Side-chain changes in a nanobody against a DUF3168 protein

The target is a DUF3168 domain-containing protein from Nocardiaceae.

Target sequence: MSEPLDFPDAELVTMALLDDLGWTCTALPDPAEWAKLGTIIAINRVGGGCDDGITDRALMSVVVVDATRPKAWATAAKVRCRILGAARSLAGGFLIDNTREEVGNTQEPDLAGDNRFVESSYWISFRAQ

Starting nanobody, numbered sequentially along the chain: EVQLVESGGGVVQPGGSLRLSCAASGFIIRFASMYWYRQAAGIERELIASILVFGDTDYVDSVKGRFTISRDNSENTMYLQMNSLRAEDTGLYYCAAILAFRGEPTLYWGQGTLVTVSS

Predicted structure:
């Protein structure tokens, strides 16, 4: 029996794509846990869709947390290269069609003084498979 | 450990307002998508509102314009402001999150808070 094709879960595929760069998740745990986790990469689908029925274009939020600001930026740079180089490659057993940067690596001002977060967003697309 | 705790339910007359709270622990709400569901007696839970990481919100048609989802990241708390309440809004209200921690996603629920709209 053939299964109907479906679009991959963009969050799970992106977690698989990045899993060797850090501890991937879809929500940051409490800060008390961060030291034992090391490099953390939080990934969320925040937009996009499949309005043509053929290609699912997912807008993905990526947040990198690390032990220090320089480490967070270094990991974020590796994440950027990994995502932008992922077009037409496999991750988590699924083919990624294309990738594109929406918002490059940045830090929002944080009056609480924790500047170990580097945020970015990417378009990552898939066909039914 | 992930916990979601709803509060703010109660009895209110039609046309009244209530504000529900969902206090989250075990994760940082700022970097997670969060949801409100409701369940009327004898019916499956219904998704009614969502708030995404970038702050975008969405609502089911039956509550659009009357309910507002929001969050206070400093308190790690999500809210549902419910205005112009109707009898059909009576039910148990749950906050929810679908979270993955280096693995398959898990659906987390609160215990629910009861809203009764009656004259």
């Amino acid at each position: 029996m053939s299964e109907p094709l479906d679009f991959p879960d963009a969050e799970l595929v992106t977690m698989a794509l990045l899993d060797d760069l850090g501890w991937t998740c879809t929500a940051l745990p409490d800060p008390a846990e961060w030291a034992k986790l090391g490099t953390i990469i939080a990934i969320n689908r925040v937009g996009g869709g499949c309005d043509d029925g053929i290609t699912d274009r997912a807008l993905m939020s990526v947040v990198v947390v690390d032990a220090t600001r320089p480490k967070a930026w270094a990991t974020a740079a590796k994440v950027r290269c990994r995502i932008l180089g992922a077009a037409r490659s496999l991750a988590g057993g699924f083919l990624i069609d294309n990738t594109r940067e929406e918002v490059g690596n940045t830090q929002e001002p944080d009056l609480a003084g924790d500047n170990r977060f580097v945020e970015s967003s990417y378009w990552i697309s898939f066909r039914a498979q | 450990e992930v916990q979601l705790v709803e509060s703010g339910g109660g009895v209110v007359q039609p046309g009244g307002s209530l504000r529900l709270s969902c206090a989250a622990s075990g994760f940082i709400i700022r970097f997670a998508s969060m949801y409100w569901y409701r369940q009327a007696a004898g019916i499956e839970r219904e998704l009614i509102a969502s708030i995404l990481v970038f702050g975008d919100t969405d609502y089911v048609d039956s509550v659009k314009g009357r309910f507002t989802i929001s969050r206070d990241n400093s308190e790690n708390t999500m809210y549902l402001q419910m205005n112009s309440l109707r009898a059909e809004d009576t039910g148990l209200y749950y906050c929810a999150a679908i979270l993955a921690f280096r693995g398959e996603p898990t659906l987390y629920w609160g215990q629910g808070t009861l809203v009764t709209v009656s004259s």

All structures and effects on binding described here come from computational prediction, and none from laboratory measurement.

The first round places S33I in the binder, which likely makes it a far poorer binder than the starting design, the initial baseline. S33, in CDR1, only grazes target N44 and R45, and with isoleucine there is no reliable model of the complex. A branched, nonpolar side chain may fit badly beside these polar groups.

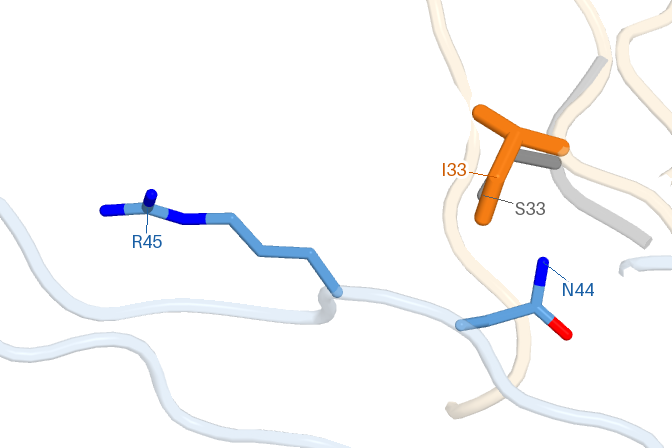
S33I overlaid on the earlier pose near target N44 and R45, with the old side chain gray, the new one orange and target residues blue. Throughout, dashed lines are the polar contacts of just the one model drawn; the text goes by what most predictions agree on, which may be fewer bonds.

In round two, G26R is predicted to hinder binding. G26 of CDR1 lies at the fringe of target P29 and D30, and the variant cannot be placed with confidence. Although arginine might seem a natural partner for aspartate, this position may need the small size or backbone freedom of glycine.

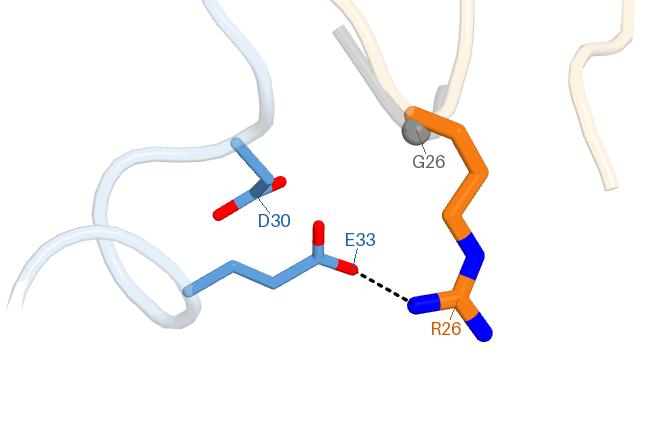
G26R with target D30 and E33.

Against the baseline, the R102W variant ranks far lower for predicted binding. R102, in CDR3, forms a salt bridge with target D19, hydrogen bonds to the backbone of D19 and G22, rests against W23 and pairs its own backbone with that of T24. The variant yields no dependable binding geometry. Tryptophan offers packing surface, but probably cannot replace a charged group that donates hydrogen bonds in several directions.

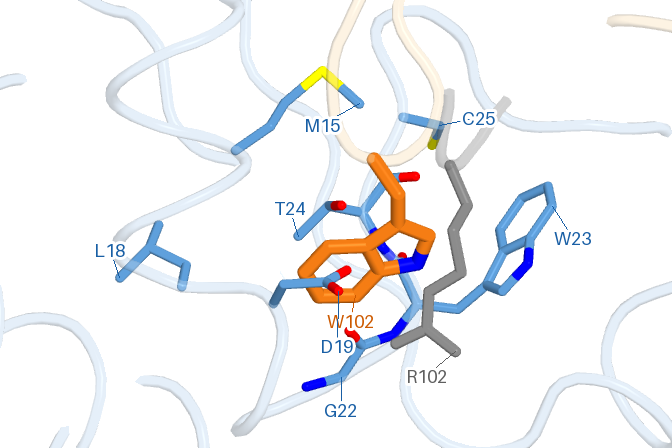
R102W overlaid on the earlier pose, with target residues including D19, G22, W23 and T24.

With L99G, predicted affinity falls sharply. L99 of CDR3 sits against target A27, and without its side chain the position of the nanobody becomes uncertain. Glycine removes hydrophobic surface and makes a loop more flexible, and either could account for the loss. The starting design remains the baseline.

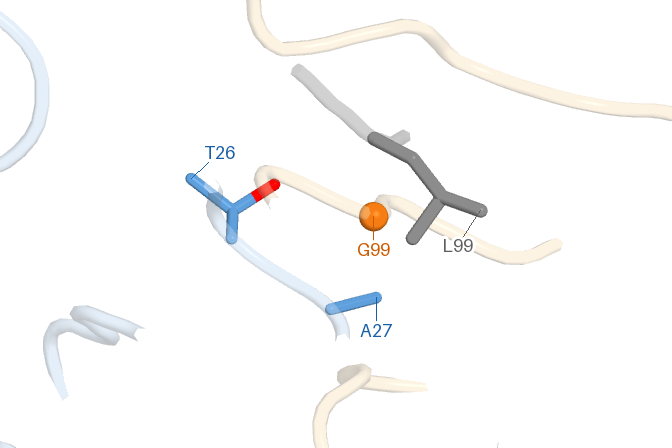
L99G overlaid on the earlier pose near target T26 and A27.

Round five introduces D56N, likely giving a better binder than the baseline. In CDR2, D56 only brushes target V46, whereas N56 hydrogen bonds to its backbone. The two side chains are almost the same size, but the amide can donate a hydrogen bond and carries no charge, which plausibly suits an exposed stretch of backbone. D56N is carried forward.

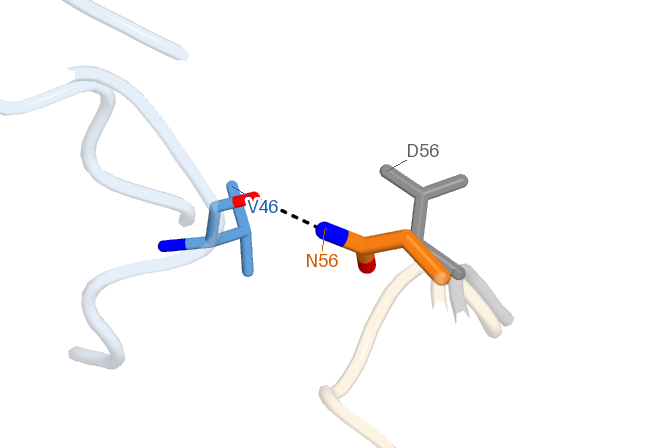
D56N beside target V46.

For this updated binder, L99I is predicted to help binding. Both isomers contact target A27, while nearby binder F101 shifts its packing from target A27 to P29. Isoleucine keeps the hydrophobic bulk that glycine lacks, and its branch closer to the backbone may settle CDR3 in a more favorable shape. L99I joins D56N in the baseline.

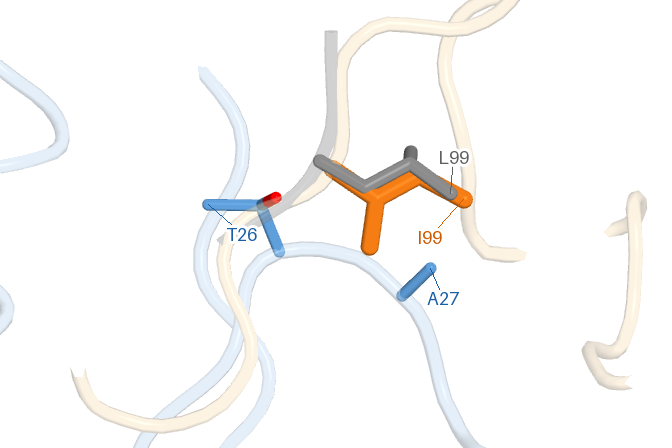
L99I with target T26 and A27.

Compared with that baseline, the N56R variant ranks lower for predicted binding. The hydrogen bond to the backbone of target V46 disappears, leaving only a glancing contact. Arginine has donors too, but they probably lie too far along the side chain to serve here. The binder keeps N56.

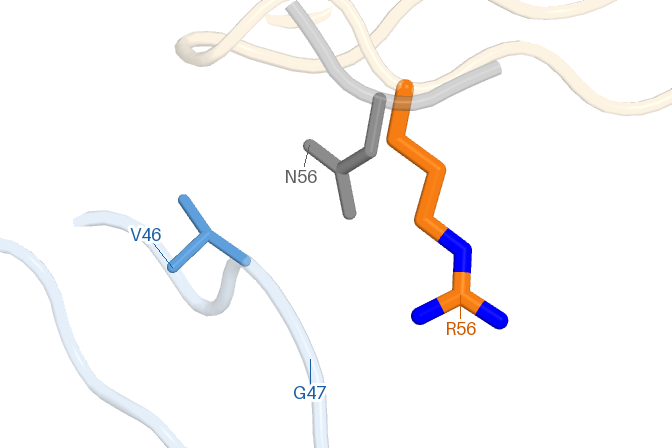
N56R with target V46 and G47.

In round eight, S33N improves predicted affinity. Where serine merely approaches target N44 and R45, asparagine forms a hydrogen bond to the R45 backbone. Isoleucine is of similar size and fares badly, so the benefit seems to come from a polar group with a little more reach. The baseline now carries S33N+D56N+L99I.

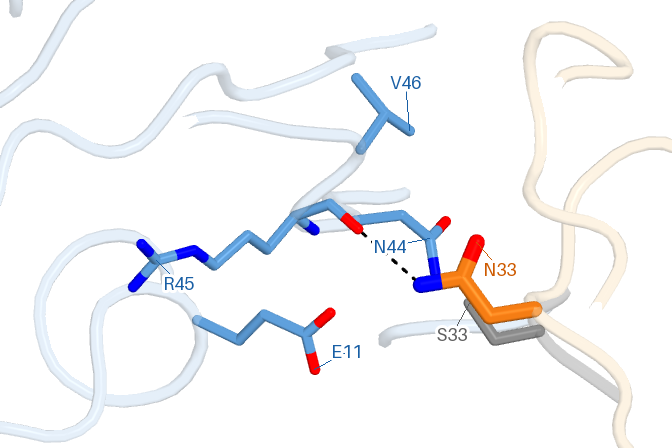
S33N with target E11, N44, R45 and V46.

A100I in the nanobody likely makes a poorer binder than the baseline. A100, in CDR3, touches target M15 and hydrogen bonds through its backbone to T26. Isoleucine keeps these interactions and adds packing against target L12 and T26, while binder F54 and F101 pick up target L59 and A27, respectively. However, binder R102 loses its hydrogen bond to target G22, and binder P105 leaves target L12. The extra bulk appears to gain contacts at its neighbors' expense.

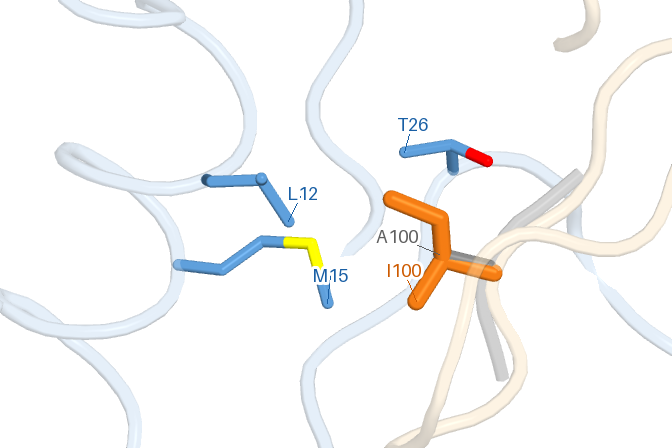
A100I with target L12, M15 and T26.

At the same position, A100L is predicted to hinder binding severely. The contacts with target M15 and T26 persist, and binder V53, F54 and F101 gain packing with target S61, L59 and A27, respectively. Yet binder R102 loses its hydrogen bonds to the backbones of target D19 and T24, and binder P105 again parts from target L12. Both large substitutions suggest that crowding here dislodges the adjoining part of CDR3.

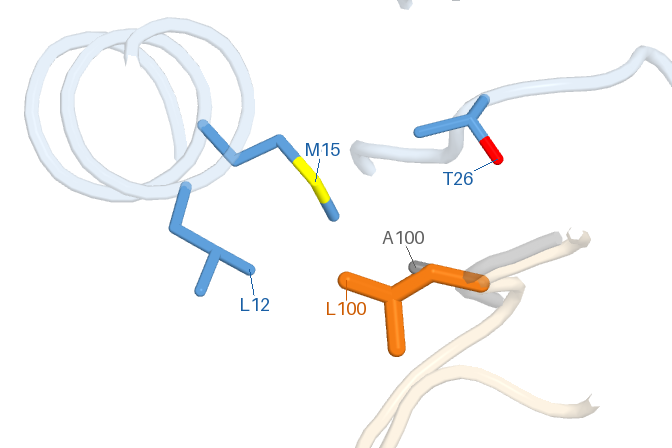
A100L with target L12, M15 and T26.

Set against the baseline, the F54D variant ranks about equally for predicted binding. F54 of CDR2 lies across the target strand residues V46, S61 and S121, of which aspartate retains only V46. Binder V53 also loses its packing with target V46, and binder N56 its hydrogen bond. The contacts do not explain why these losses cost so little, and they caution against treating the N56 bond as indispensable. The baseline keeps F54.

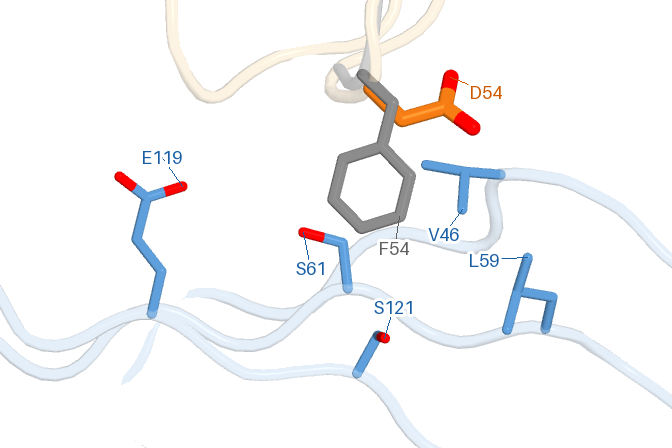
F54D with target V46, L59, S61, E119 and S121.

In round twelve, F27M retains the predicted affinity of the baseline. F27, in CDR1, leans on target A27, while methionine only skims the target loop from A27 to D30. The ring's contact therefore seems to contribute little that a flexible hydrophobic side chain cannot supply. The mutation is not adopted.

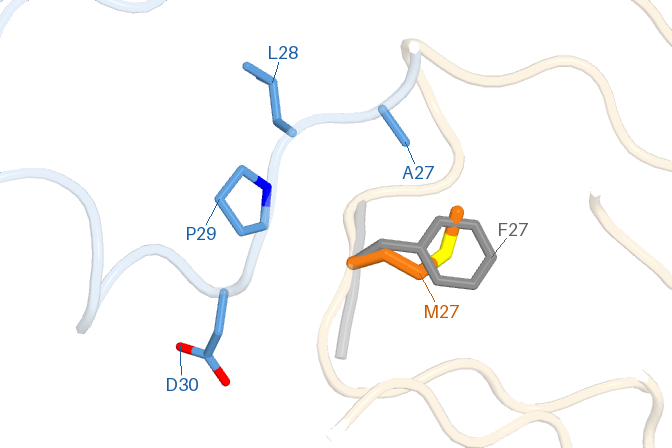
F27M with target A27, L28, P29 and D30.

A100S likely leaves the binder on par with the baseline. Serine preserves the contact with target M15 and the backbone hydrogen bonds to T26, and binder R102 keeps its network while adding packing against target D19. Together with the isoleucine and leucine results, this suggests that size matters more than polarity at binder position 100. Alanine stays.

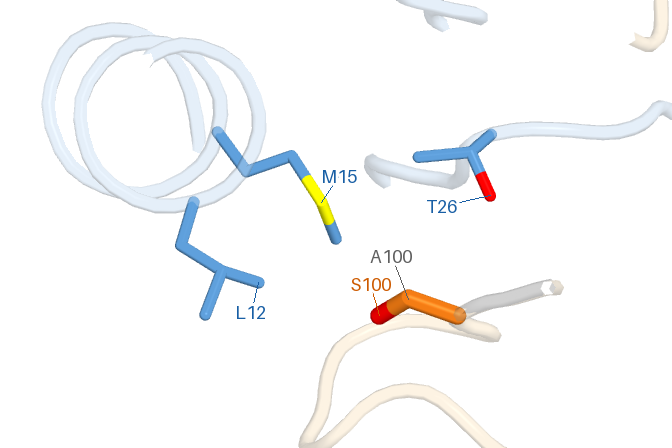
A100S with target L12, M15 and T26.

For this binder, V53S is expected to hinder binding. V53, in CDR2, contacts both N44 and V46 of the target, but serine reaches only N44. Binder N33 gains packing against target N44, apparently without making up the difference. A nonpolar side chain probably covers this patch of strand better than a small hydroxyl-bearing one.

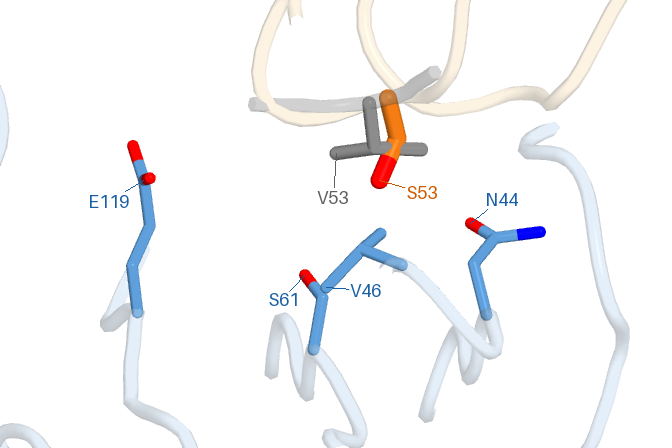
V53S with target N44, V46, S61 and E119.

Relative to the baseline, the R30N variant ranks lower for predicted binding. R30 of CDR1 forms a salt bridge with target E119, whereas asparagine finds no lasting partner, and binder V53 also slips off target V46. The shorter, neutral side chain presumably lacks both the reach and the charge to engage the glutamate.

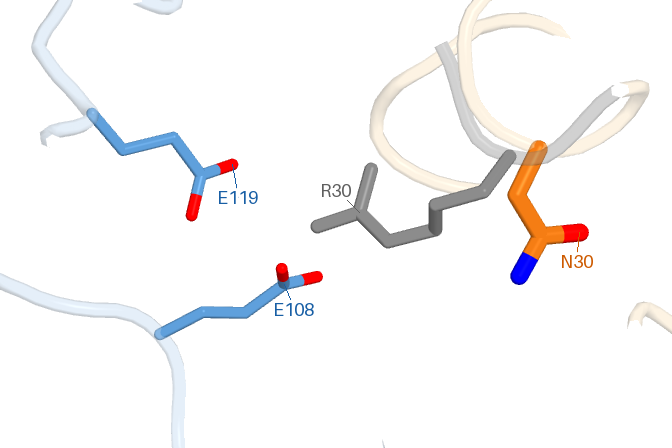
R30N with target E108 and E119.

With F54W, predicted affinity is about unchanged. Tryptophan keeps the packing against target V46, S61 and S121, extends to L59 and hydrogen bonds to S61, while binder R102 adds packing against target D19. These additions bring no evident return. Since aspartate, phenylalanine and tryptophan fare alike, binder position 54 appears tolerant, and the baseline stands.

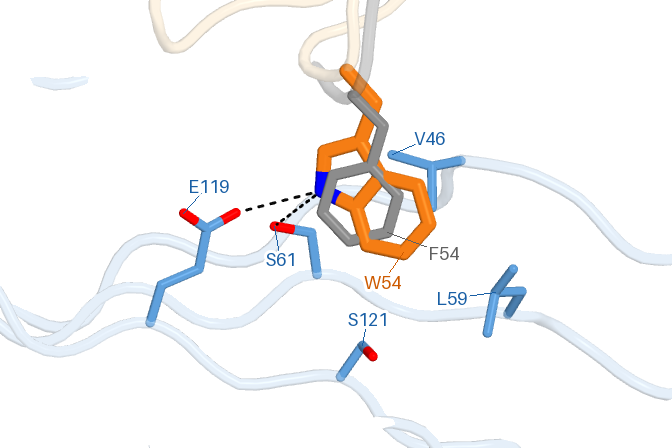
F54W with target V46, L59, S61, E119 and S121.

In round seventeen, I28L likely gives a binder comparable to the baseline. Either isomer at this CDR1 position pairs its backbone with that of target L28 and packs against that residue, but leucine trades a contact with target P31 for one with W34. One hydrophobic contact seems to substitute for the other, and the binder keeps I28.

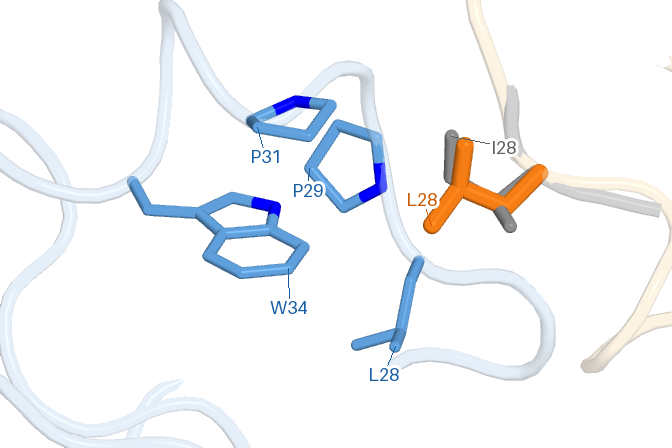
I28L with target L28, P29, P31 and W34.

The best design in the series is S33N+D56N+L99I, which ranks far above the starting nanobody for predicted binding. Its interface is modelled with confidence and includes a backbone hydrogen bond between binder G26 and target D30.

Final sequence: EVQLVESGGGVVQPGGSLRLSCAASGFIIRFANMYWYRQAAGIERELIASILVFGNTDYVDSVKGRFTISRDNSENTMYLQMNSLRAEDTGLYYCAAIIAFRGEPTLYWGQGTLVTVSS

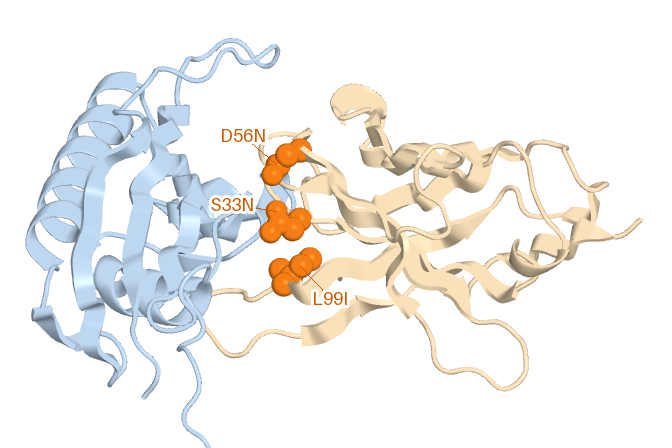
The final complex, with the target pale blue, the binder pale orange and the side chains of S33N+D56N+L99I as orange spheres.

Against this target, the predictions favor a binder that pairs its backbone with the target stretch from T24 to D30, using G26, I28, A100 and R102. In CDR3, they favor arginine at 102 to engage target D19 and the nearby backbone, a small alanine or serine at 100 beside target M15, and isoleucine at 99 against target A27. Along the target strands, they favor binder asparagines at 33 and 56 for the backbone of target R45 and V46, valine at binder position 53, and arginine at 30 opposite target E119. Binder F31, L52, F101 and P105 supply further hydrophobic contacts, although no round tests them directly.

Binder positions 27, 28 and 54 accept the replacements tried with no clear predicted gain or loss. The predictions disfavor bulky side chains at 100, isoleucine at 33, glycine at 99, serine at 53, arginine at 26 or 56, and giving up either salt-bridging arginine. Overall, they reward well-placed polar groups and closely fitting side chains more than added bulk.